Researcher: The binder covers a surface of ureidoglycolate hydrolase from Alphaproteobacteria made up of a short helix and neighbouring strands and loops.

The target's sequence is: MTTELALRPTQISVDEFALYGELIVPMDDGVLFGPNDARLDIKGGIPRLYIMRLQPRELQFKRITRHAAVTQCLAALGGREWLIAVAPPIVSINRSLMPDPSSIRAFRVSGNCAIKLHKGCWHAGPFFEGSEVDFINLELSDTNEVDHINCALDQEFGITMRFEV

The starting 76-residue minibinder is: NYKKLREGLSPANKKRLDRAEKILDNLMKTLADLGKAAEAAKGDEKASKEVAQQIKDVMYPIDIASDLIKDILKLA

Backbone model:
Amino acid sequence: MTTELALRPTQISVDEFALYGELIVPMDDGVLFGPNDARLDIKGGIPRLYIMRLQPRELQFKRITRHAAVTQCLAALGGREWLIAVAPPIVSINRSLMPDPSSIRAFRVSGNCAIKLHKGCWHAGPFFEGSEVDFINLELSDTNEVDHINCALDQEFGITMRFEV
Amino acid sequence: NYKKLREGLSPANKKRLDRAEKILDNLMKTLADLGKAAEAAKGDEKASKEVAQQIKDVMYPIDIASDLIKDILKLA
Repeated sequence: MTTELALRPTQISVDEFALYGELIVPMDDGVLFGPNDARLDIKGGIPRLYIMRLQPRELQFKRITRHAAVTQCLAALGGREWLIAVAPPIVSINRSLMPDPSSIRAFRVSGNCAIKLHKGCWHAGPFFEGSEVDFINLELSDTNEVDHINCALDQEFGITMRFEV
Repeated sequence: NYKKLREGLSPANKKRLDRAEKILDNLMKTLADLGKAAEAAKGDEKASKEVAQQIKDVMYPIDIASDLIKDILKLA
């Protein structure tokens, strides 16, 4: 038996997301690379950029994941709004290190933007209502095979998380 | 001076500050543990390179959290 905890999403913003990753917003063509660009690290393997088609699912999760080798990027296509839950990064290959469940935050992502997750940032998502959504997904060719460190929140803490929209 | 600046923040900005500080504290603990791991990895070239990369990886979030704390305190 698990306790269900509610997460009320915050609208994503540069400052509110900075501890978990970087919000990537439009800038004028011709602006040079600088401090407002997301800092990516995709050198740990073969970069893989693809369109990930996802189906809607219950706005609930009991697992949260981190990637140690890549700064994964995600963007919804088609102007679709979506939700992601995050917790502060753990920069370690030690698979026994778990997030603090009270540090888990939910963000609403909308508009013409992308996100970059810091290496080791815990995340669950994308989640969304309605019909399928296509996402730009930048990671490494082997991220899902060798670089996924999971926390089963139900097993470790007796909790399940639900987005309140 | 810090205590006075924090007292001048809105309730929302105090919450932002406290969150950033907790995250920074945890990142600093990770950095300290990596320092111990680097010492333990001496003589193992592969292990030393892995730890050096992890130290580099943790420094960016530390810098971000530190800069965010400074920016929030300016709102006092």

Modeller: Its second and third helices face that surface. All structures and outcomes here are computed predictions, so experiments might show something different.

Researcher: The first round changes binder isoleucine 23 to threonine and glutamine 53 to glutamate. Ile23, on helix 2, rests against target Leu19, Tyr20 and Pro88; Gln53, on helix 3, grazes target Asp41 and Lys119. Will the target be bound less tightly?

Modeller: No, more tightly, by prediction, making this the incumbent, the design that further edits build on. Thr23 keeps target Leu19 and Pro88, while Glu53 has no stable partner. These contacts don't explain the gain.

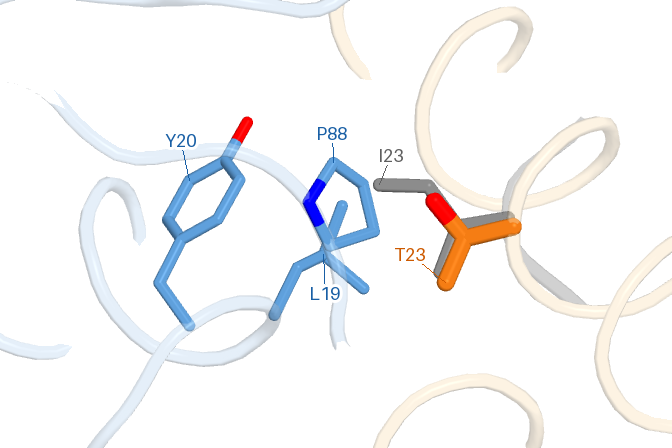
Isoleucine 23 to threonine near target Leu19, Tyr20 and Pro88, with the old side chain gray, the new orange and target residues blue. In every panel, a dashed line is a polar contact in that particular model; the text goes by what most predictions agree on, which may be fewer bonds.

Researcher: Binder Lys22, on helix 2, forms a salt bridge with target Asp100. Does lysine 22 to isoleucine improve complementarity?

Modeller: No, predicted binding is about unchanged, and the incumbent stays. Ile22 makes no lasting contact, and other contacts rearrange. The bridge seems dispensable, perhaps because water competes for it.

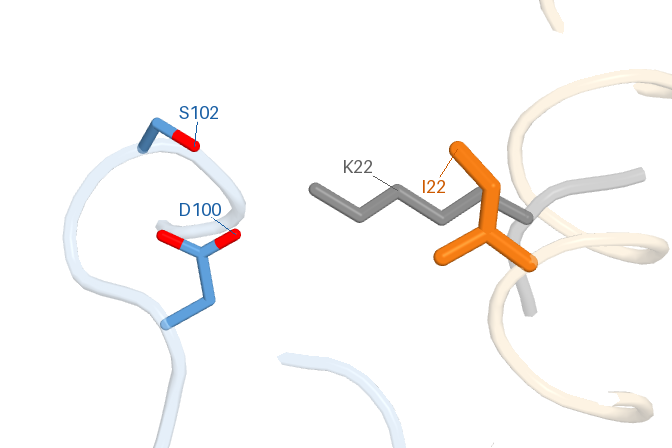
Lysine 22 to isoleucine, beside target Asp100 and Ser102.

Researcher: Binder Ile64, on helix 3, sits against target Ala18. Would isoleucine 64 to asparagine cost the binder its grip?

Modeller: Yes, its modelled grip loosens greatly, and no reliable bound arrangement emerges. A polar amide probably suits alanine's methyl group poorly.

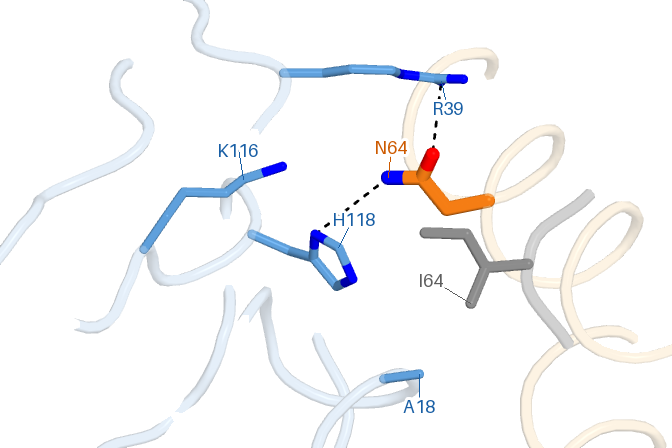
Isoleucine 64 to asparagine, with target Ala18, Arg39, Lys116 and His118.

Researcher: Binder Tyr60, on helix 3, hydrogen-bonds to target Glu22 and lies against both it and Arg39. Does tyrosine 60 to glycine make a better binder than the incumbent?

Modeller: No, a far poorer one is predicted. Gly60 holds no steady contact. Glycine removes the ring's broad surface and likely weakens the helix too.

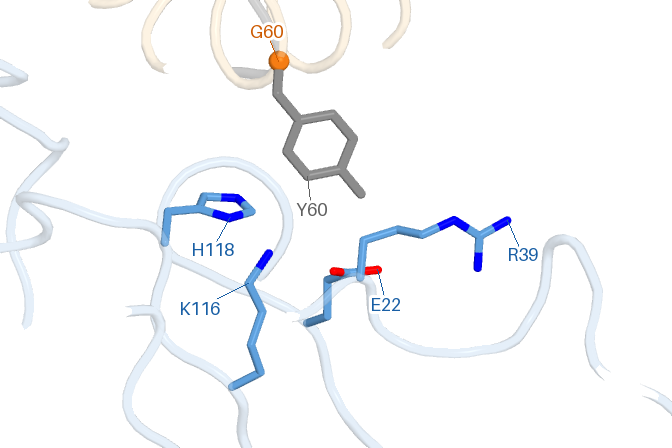
Tyrosine 60 to glycine, with target Glu22, Arg39, Lys116 and His118.

Researcher: How do you rate alanine 37 to arginine with aspartate 57 to glutamate? Binder Ala37, on helix 2, has no regular partner; Asp57, on helix 3, pairs with target Lys119 near the like-charged Asp41.

Modeller: Very harmful, the predictions suggest. Arg37 finds no partner. Glu57 leaves target Lys119 for Val91, Ser92 and a hydrogen bond to the Ile93 backbone, while binder Val58 loses target Val91. The longer acid may disturb the fit, though either edit could be responsible.

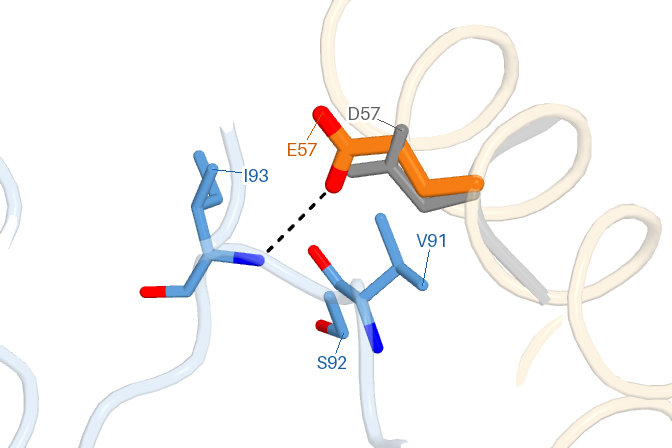
Aspartate 57 to glutamate by target Val91, Ser92 and Ile93, with the old binder laid onto the new pose.

Researcher: Binder Arg19, on helix 2, bridges to target Glu16 and leans on Arg105 despite their like charges. Binder Gln54, on helix 3, brushes the target loop at Val91, Ser92 and Ile93. Is the binder improved by arginine 19 to lysine with glutamine 54 to alanine?

Modeller: It appears not; predicted binding worsens sharply, leaving the binder's placement uncertain. Lysine keeps the charge, so arginine's shape or glutamine's reach may matter.

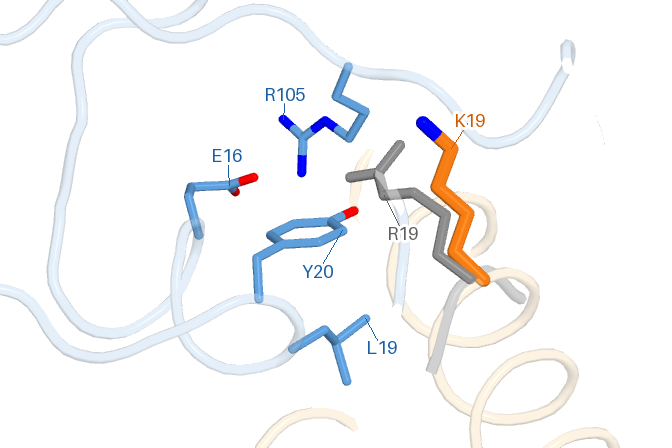
Arginine 19 to lysine near target Glu16 and Arg105, with the variant laid onto the earlier pose.

Researcher: Binder Ala20, on helix 2, touches target Leu19. Will the target be bound less tightly after alanine 20 to arginine?

Modeller: Yes, far less tightly in the prediction, which offers no trustworthy pose. A long, charged side chain probably cannot fit against that leucine.

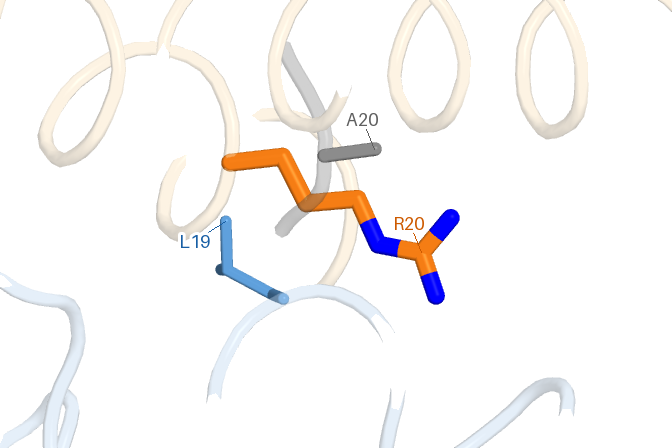
Alanine 20 to arginine, beside target Leu19.

Researcher: Binder Asp57 pairs with target Lys119, and Tyr60 meets target Glu22 and Arg39. Does aspartate 57 to leucine with tyrosine 60 to aspartate improve complementarity?

Modeller: No, computed binding worsens. Leu57 only skims the target, while Asp60 takes over the bridge to target Lys119, near Asp41. Relocating that charge apparently cannot replace both original side chains.

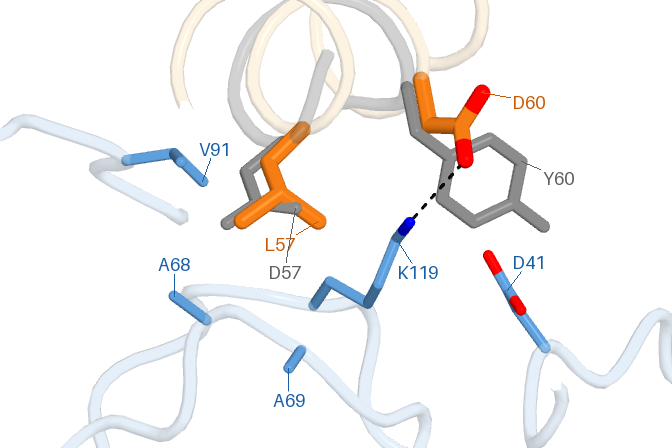
Tyrosine 60 to aspartate and aspartate 57 to leucine near target Asp41, Val91 and Lys119, with the old binder laid onto the new pose.

Researcher: Binder Arg16, on helix 2, forms salt bridges with target Asp15 and Glu16; Leu68, on helix 3, meets target Leu19. Would arginine 16 to asparagine with leucine 68 to glutamate loosen the grip?

Modeller: Yes, it is expected to loosen greatly, with no dependable pose. Losing the positive charge, placing an acid against leucine, or both could explain it.

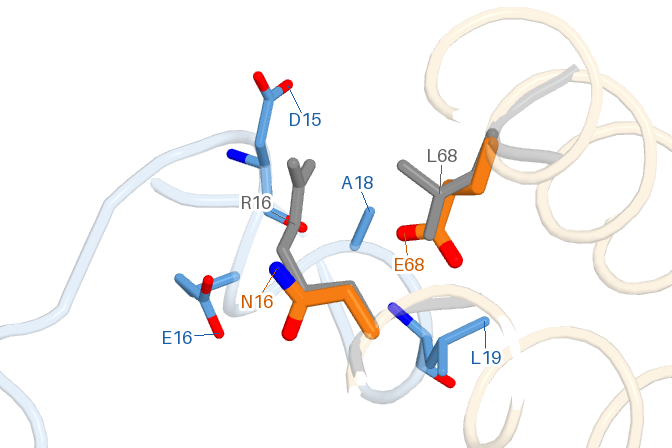
Arginine 16 to asparagine and leucine 68 to glutamate near target Asp15, Glu16, Ala18 and Leu19, with the variant laid onto the earlier pose.

Researcher: Binder Pro61, within helix 3, touches target Pro89. Does proline 61 to leucine give a better binder than the incumbent?

Modeller: Yes, it is predicted to be better, and becomes the incumbent. Leu61 keeps target Pro89 and reaches His118, while binder Gln54 settles against target Val91. Leucine probably fills more space and restores a helical backbone hydrogen bond that proline cannot donate.

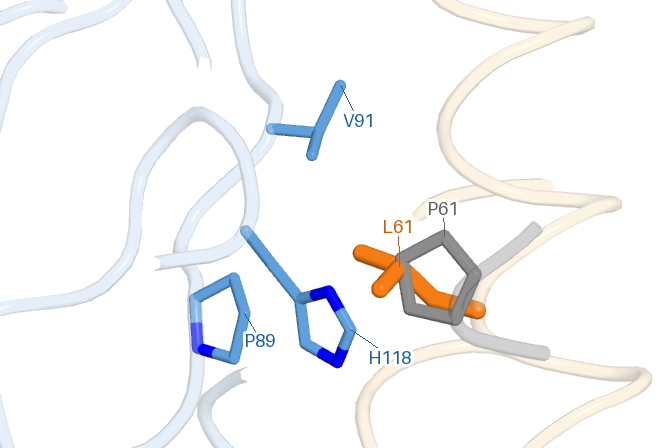
Proline 61 to leucine, with target Pro89, Val91 and His118.

Researcher: Binder Thr30, on helix 2, just reaches target Val91, where binder Gln54 also rests. Rate threonine 30 to glutamine with glutamine 54 to methionine.

Modeller: Beneficial, most likely, as computed; both edits join the incumbent. Gln30 contacts target Ile90 and hydrogen-bonds to the Val91 backbone. Met54 lies along target Val91, Ser92 and Ile93, and binder Ala37 now meets that isoleucine. Fuller coverage of this largely nonpolar loop plausibly helps, though neither edit can take sole credit.

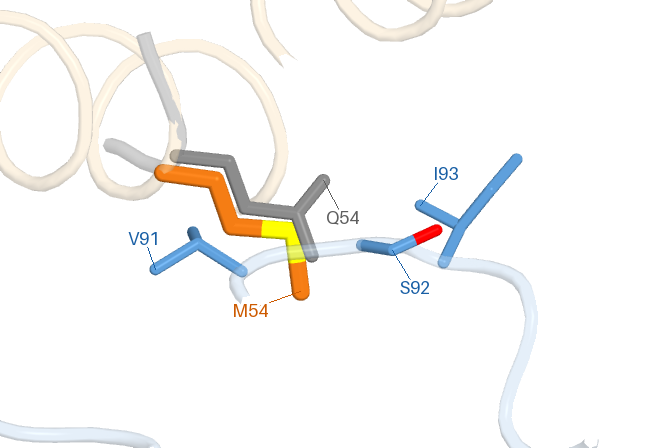
Glutamine 54 to methionine, with target Val91, Ser92 and Ile93.

Researcher: Binder Gln30 holds that loop, and Leu68 touches target Leu19. Is the binder improved by glutamine 30 to isoleucine with leucine 68 to phenylalanine?

Modeller: It appears not; modelled binding is much worse. The binder shifts, and neither new residue stays in contact. Isoleucine's side chain cannot make the hydrogen bond, and phenylalanine may be too bulky.

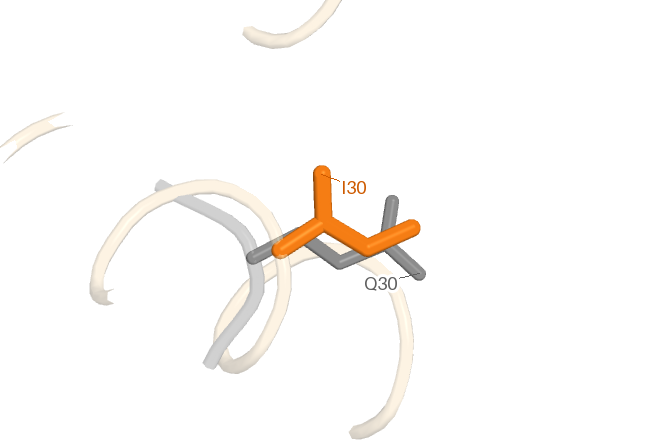
Glutamine 30 to isoleucine, with the old binder laid onto the new pose.

Researcher: On binder helix 3, Lys56 has no steady partner, and Tyr60 now rests just on target Arg39. Will the target be bound less tightly after lysine 56 to glutamate with tyrosine 60 to tryptophan?

Modeller: No, about equally tightly, by prediction, so the incumbent stays. Trp60 keeps target Arg39 and adds His118, while binder Glu53 loses a bridge it has acquired to target Lys43. Another aromatic ring seems acceptable here.

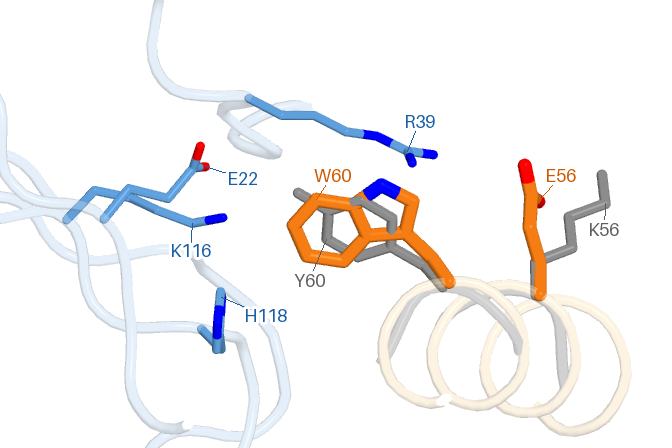
Tyrosine 60 to tryptophan and lysine 56 to glutamate, with target Glu22, Arg39, Lys116 and His118.

Researcher: On the same helix, Val58 touches target Val91, and Ile64 target Ala18. Does valine 58 to methionine with isoleucine 64 to valine improve complementarity?

Modeller: No, computed binding is essentially unchanged, and neither edit is kept. Both positions retain their partners, suggesting some freedom in size among nonpolar side chains.

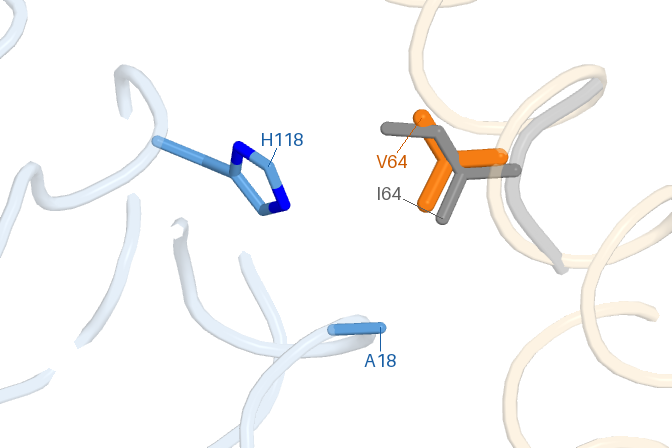
Isoleucine 64 to valine, beside target Ala18 and His118.

Researcher: Binder Arg19 meets target Glu16 and Arg105, and Leu68 meets target Leu19. Would arginine 19 to tyrosine with leucine 68 to isoleucine weaken the grip?

Modeller: Yes, the predicted grip loosens. Tyr19 merely grazes target Ser102, whereas Ile68 touches target Ala18 and Leu19. Losing arginine's contacts is the likelier cause, though the edits are not separated.

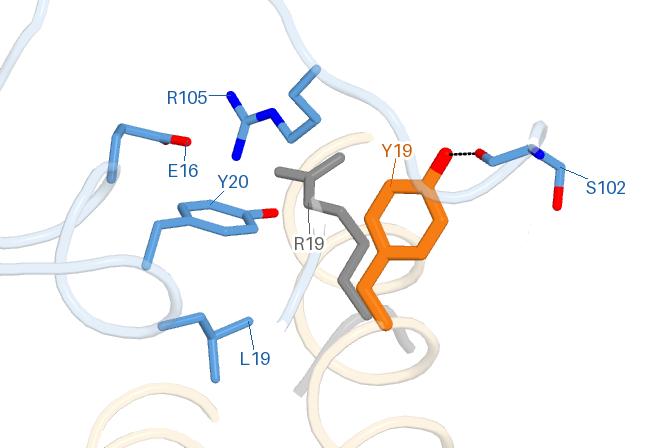
Arginine 19 to tyrosine, with target Glu16, Ser102 and Arg105.

Researcher: Which design is best overall?

Modeller: The one carrying Thr23, Gln30, Glu53, Met54 and Leu61. It is predicted to bind far better than the start, with a confidently modelled interface.

Its sequence is: NYKKLREGLSPANKKRLDRAEKTLDNLMKQLADLGKAAEAAKGDEKASKEVAEMIKDVMYLIDIASDLIKDILKLA

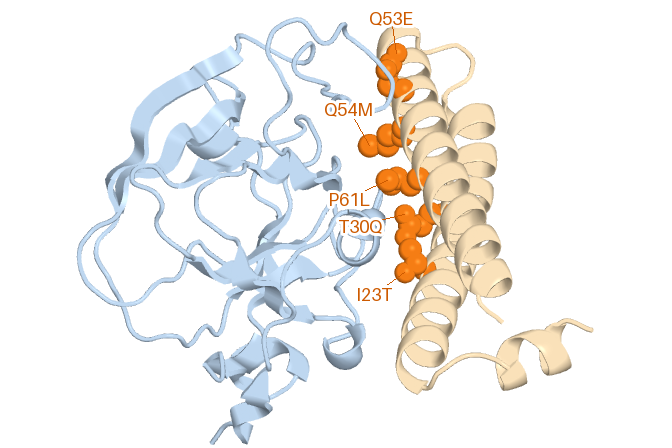
The final complex, with the target pale blue, the binder pale orange and side chains that differ from the start as orange spheres.

Researcher: What does this target want from a binder?

Modeller: The predictions favor nonpolar cover for target Ala18 and Leu19, from the binder's small Ala20, isoleucine or valine at 64, and aliphatic Leu68, with Thr23 alongside. Binder Arg16 and Arg19 supply positive charge for target Glu16.

Along the target loop from Pro89 to Ile93, they favor nonpolar binder residues at 54, 58 and 61, plus Gln30's hydrogen bond to the backbone. Binder position 60 suits an aromatic ring against target Arg39, and 57 a short acid for target Lys119.

They disfavor arginine at binder position 20, asparagine at 64 and losing the ring at 60. Replacing Arg16, Arg19, Gln30, Asp57 or Leu68 also looks risky, though that evidence comes only from paired edits.